# Mutating a minibinder against a polyketide cyclase

The target is a polyketide cyclase from Micrococcales.

Target sequence: MKYTQEIVVDVPRARFIELFDDPDNLPKWQSGLISFEPLSGEPGRPGAKSRLTFKRGKGTMEMIETITDRDLPDVFEATYDAKGVHNICRNEFHEAGSHATRWVAHNVFEFTGAMKFAGALFGKSFPKASYKYQEAFKAFAESQPKP

Starting binder sequence: ELVDFSKMSVEEAEAYAREQVDKSEDVQKLKKESPDDADAIYKFVMLLARLVAREGGDPDLLMQYIFKANDMVSAGDYDNLRKLAKELKKKLQ

All structures and binding outcomes here come from computed predictions of the complex, not from measurements.

## 1. F5D

True or false: F5D strengthens binding to the target?

False; predicted binding gets weaker. The binder's loop residue Phe5 rests against target Leu121, while the aspartate variant cannot be placed reliably on the target. A charged carboxylate is probably a poor partner for that hydrophobic leucine. Phe5 stays.

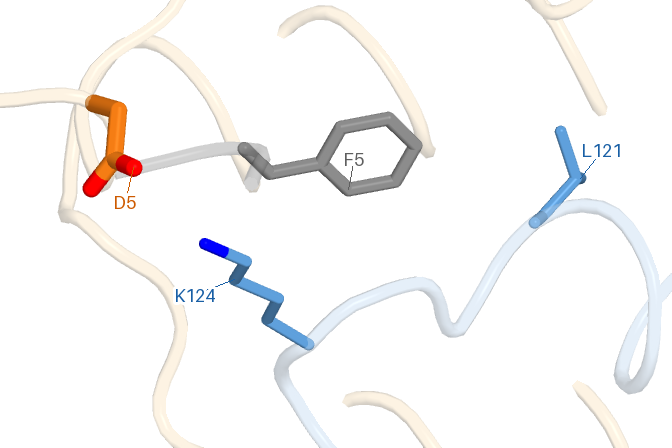
F5D near target Leu121 and Lys124, overlaid on the earlier pose, with the old side chain gray, the new one orange and target residues blue. Here and below, any dashes link polar atoms that lie close in one sampled model; the text counts only contacts that most of the models share.

## 2. F67W

What does F67W do to the interaction with the target?

Nothing notable; the modelled interaction holds. Phe67, on binder helix 4, lies against target Met61, Ala82, Val85 and Met115. Tryptophan keeps all but Met115, suggesting that this nonpolar patch accepts either aromatic side chain. The mutation is not kept.

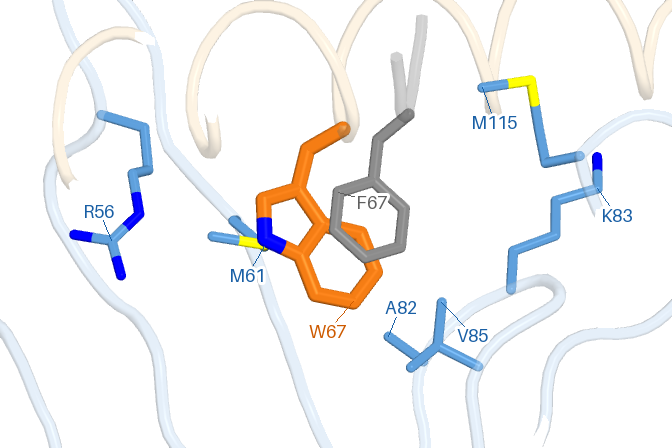
F67W with target Arg56, Met61, Ala82, Lys83, Val85 and Met115.

## 3. D4Q

Does D4Q hurt binding?

Yes, it is predicted to. The binder's loop residue Asp4 touches target Lys124 and forms a salt bridge with target Lys128. With neutral glutamine, no trustworthy binding arrangement emerges, perhaps because these lysines favor a negative charge nearby. Asp4 stays.

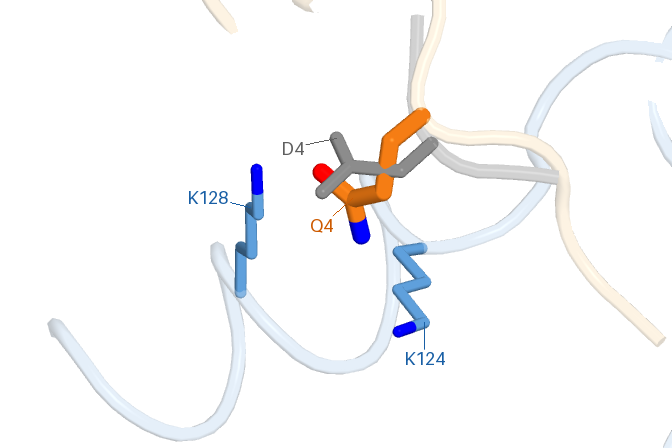
D4Q overlaid on the earlier pose, beside target Lys124 and Lys128.

## 4. M63F

Gain, loss or no change from M63F?

No change is predicted. Met63, on binder helix 4, touches target Phe122 and Phe126; phenylalanine keeps Phe126 but trades Phe122 for Ala129. Elsewhere, binder Val52 reaches target Phe122, and binder Asp60 gains a salt bridge with target Lys132. The rearrangement seems to balance out, and Met63 stays.

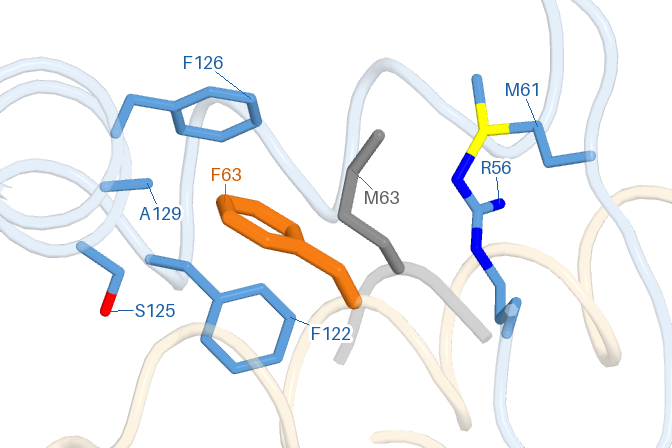
M63F with target Arg56, Met61, Phe122, Ser125, Phe126 and Ala129.

## 5. S6N

Hypothetically, would S6N make the binder worse or better at binding?

Neither, according to the prediction. The binder's loop residue Ser6 hydrogen-bonds to target Lys128, which asparagine only grazes. That bond seems to add little, as is common where water can substitute for a polar partner. Ser6 is retained.

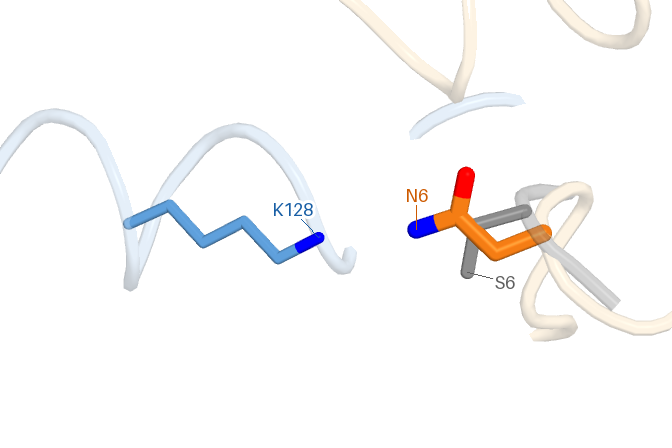
S6N beside target Lys128, with the old binder overlaid on the new pose.

## 6. N70D

Does N70D improve complementarity at the interface?

No, computed binding worsens. Asn70, on binder helix 4, hydrogen-bonds to the backbone of target Lys83, Ala114 and Met115 and nestles against the latter two. The aspartate variant's placement is uncertain. An amide can donate hydrogen bonds to backbone oxygens and a carboxylate cannot, which may explain the loss. Asn70 stays.

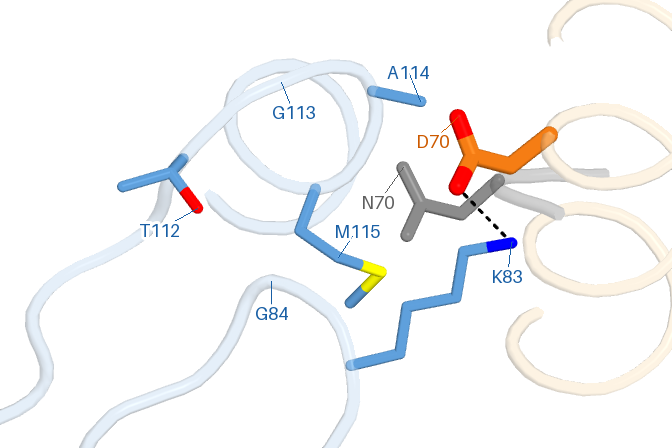
N70D with target Lys83, Gly84, Thr112, Gly113, Ala114 and Met115.

## 7. Q64A

True or false: Q64A strengthens binding?

False; predicted binding is essentially unchanged. Gln64, on binder helix 4, leans on target Arg56, and alanine still reaches it, so the amide appears dispensable. The starting binder remains the best design so far.

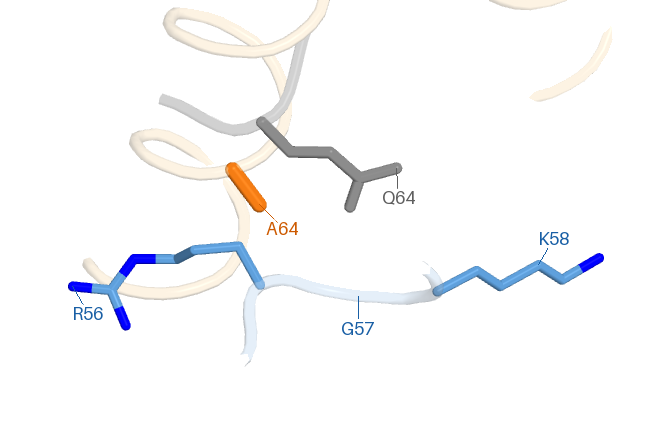
Q64A beside target Arg56, Gly57 and Lys58.

## 8. I41V

What does I41V do to the interaction?

Nothing notable in the prediction. Ile41, on binder helix 3, only brushes target Phe117, and the shorter valine has no consistent contact with the target. There is probably little to lose at this peripheral position. Ile41 stays.

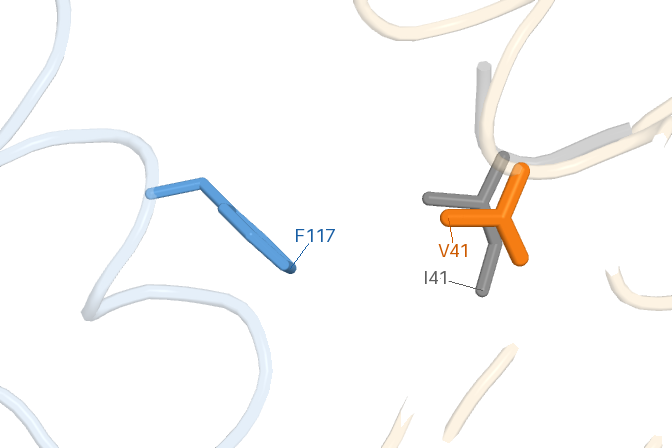
I41V near target Phe117.

## 9. I66A

Does I66A hurt binding?

No, it is predicted to help. Ile66, on binder helix 4, meets target Met115 and Ala118; alanine keeps only Met115. Meanwhile, binder Leu48 gains contact with target Leu121, and binder Pro59 loses target Ser125. Removing a bulky, branched side chain may let the surfaces settle together more comfortably. I66A is carried forward.

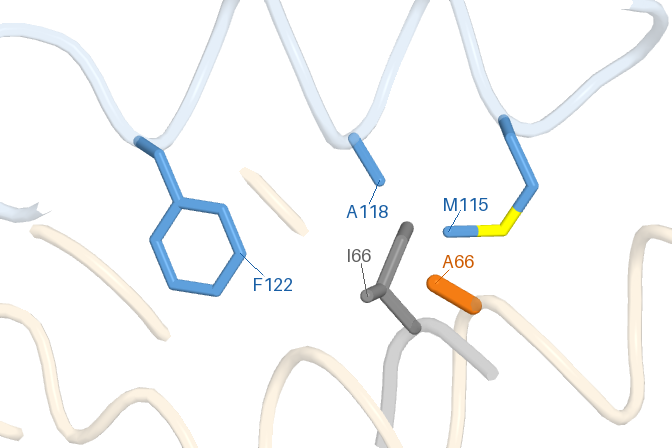
I66A with target Met115, Ala118 and Phe122.

## 10. L48I

Gain, loss or no change from L48I?

A large predicted loss. Leu48, on binder helix 3, touches target Leu121. Isoleucine keeps that contact and reaches target Phe122, as does binder Val52. However, binder Val3 loses its backbone hydrogen bond with target Lys124, and binder Val27 and Ala66 part from target Phe117 and Met115, respectively. Branching closer to the backbone may shift the helices and disturb distant contacts. Leu48 stays.

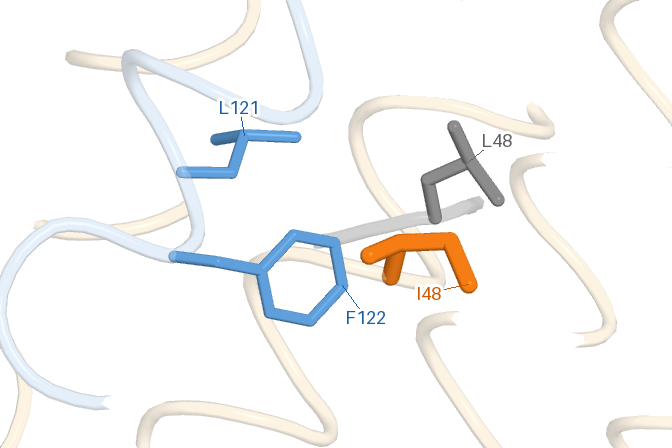
L48I beside target Leu121 and Phe122.

## 11. L62Y

Would L62Y make the binder worse or better at binding?

Worse, by prediction. At this position on binder helix 4, both leucine and tyrosine touch target Phe122, and the variant also brings binder Leu48 against that ring. The contacts do not explain the decline, though tyrosine's bulk or hydroxyl may fit poorly. Leu62 stays.

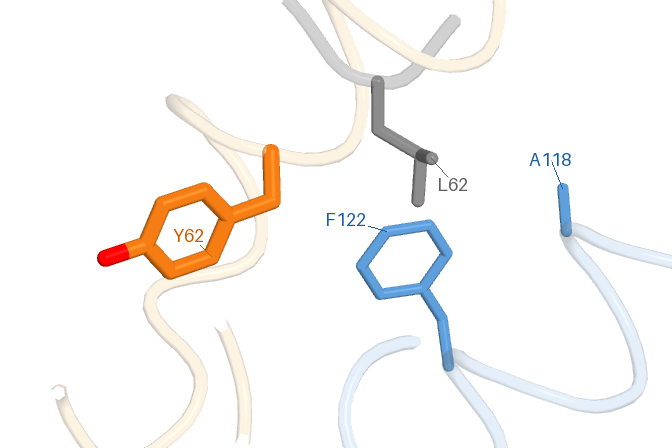
L62Y beside target Ala118 and Phe122.

## 12. F5M

Does F5M improve complementarity at the interface?

Yes, modelled binding improves. In the best design so far, the binder's loop residue Phe5 touches target Leu121, Phe122 and Gly123. Methionine keeps only Leu121, while binder Tyr16 exchanges its packing against target Ala120 for a hydrogen bond to that residue's backbone. Hydrophobic, unlike aspartate, and more flexible than phenylalanine, methionine may cover the leucine while giving its neighbours room. F5M joins I66A.

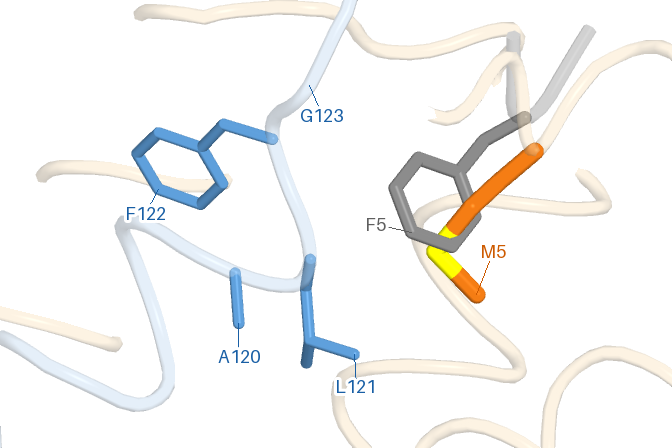
F5M with target Ala120, Leu121, Phe122 and Gly123.

## 13. A17R

Does A17R hurt binding?

Yes, predicted binding suffers badly. Ala17, on binder helix 1, has only glancing contact with target Leu121, yet arginine leaves no dependable model of the complex. A long, charged side chain probably cannot be accommodated so near this hydrophobic surface. Ala17 stays.

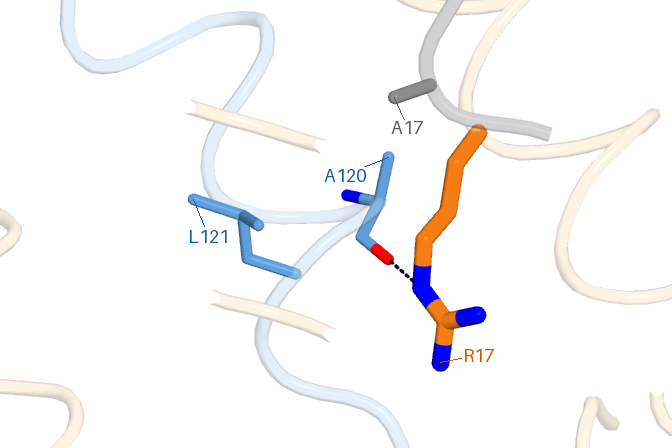
A17R overlaid on the earlier pose, near target Ala120 and Leu121.

## 14. A69L

Gain, loss or no change from A69L?

A predicted gain. Ala69, on binder helix 4, makes no lasting contact with the target. Leucine reaches target Ala114, and binder Ala66 now meets target Phe122. The longer nonpolar side chain plausibly extends the hydrophobic interface. A69L is kept alongside F5M and I66A.

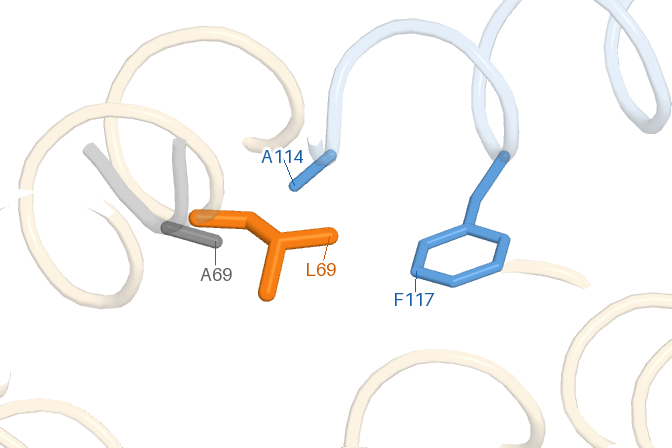
A69L beside target Ala114 and Phe117.

## 15. P59I

Hypothetically, would P59I make binding worse or better?

Better, the prediction says. Pro59, early in binder helix 4, touches target Ala129; isoleucine adds target Ser125 and Phe126. Binder Leu2 also gains target Tyr3, and binder Val45 and Val52 reach target Leu121. Isoleucine seems to cover this face of the target helix more fully, though replacing proline may also relax the backbone. P59I is carried forward.

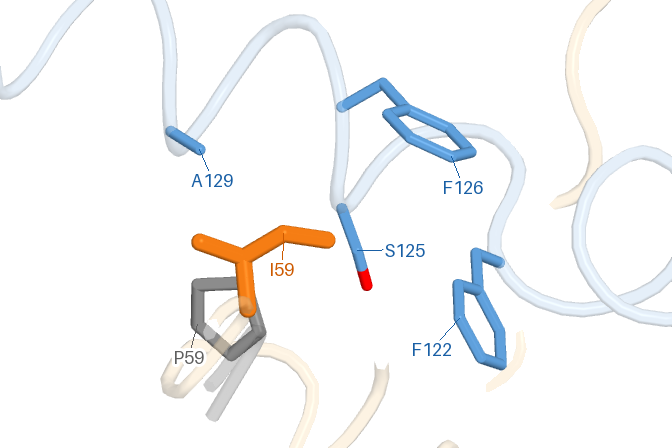
P59I with target Phe122, Ser125, Phe126 and Ala129.

## 16. G57H

Does G57H improve complementarity at the interface?

No, computed binding is about the same. The binder's loop residue Gly57 hydrogen-bonds through its backbone to target Lys132, and histidine does likewise. That bond needs no side chain, which probably explains the tie. Gly57 stays.

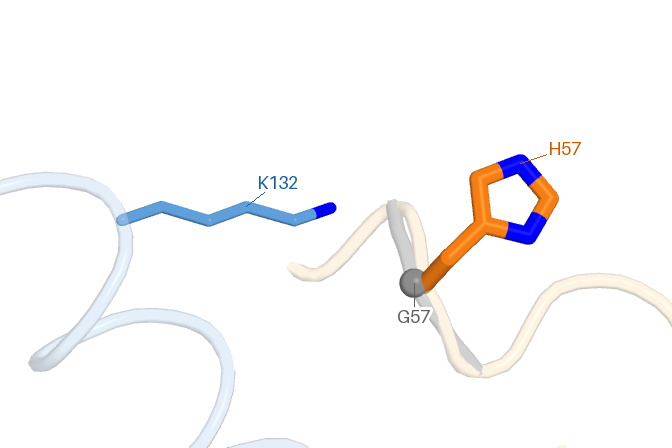
G57H beside target Lys132.

## What does this target want from a binder?

The best design overall carries F5M, P59I, I66A and A69L, and its predicted binding is far better than that of the starting binder.

Final sequence: ELVDMSKMSVEEAEAYAREQVDKSEDVQKLKKESPDDADAIYKFVMLLARLVAREGGDIDLLMQYAFKLNDMVSAGDYDNLRKLAKELKKKLQ

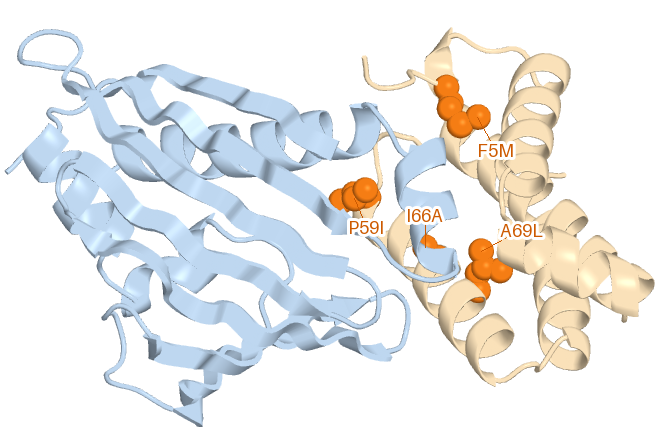
The final complex, with the target pale blue, the binder pale orange and the side chains that differ from the start as orange spheres.

The predictions favor nonpolar cover for the target's helical surface from Ala114 to Ala129. Binder Met5, Val45, Leu48, Val52, Leu62 and Met63 gather around target Phe117, Leu121, Phe122 and Phe126. Fit seems to matter more than bulk: the binder does better with flexible methionine at 5, small alanine at 66, and larger aliphatic side chains at 59 and 69. At binder position 67, phenylalanine or tryptophan suits target Met61, Ala82 and Val85.

Among polar features, the predictions favor the binder's Asn70 amide, which still hydrogen-bonds to the backbone of target Ala114. They also favor acidic Asp4 beside target Lys124, although its original salt bridge is absent from the final model. Binder Val3 and Tyr16 add hydrogen bonds to the target's backbone. The mutations tried at binder positions 6, 41, 57, 63 and 64 make little difference.

The predictions disfavor introducing charge as in F5D, A17R and N70D, removing it as in D4Q, and reshaping the binder's leucines as in L48I and L62Y. A17R and L48I carry the largest predicted costs.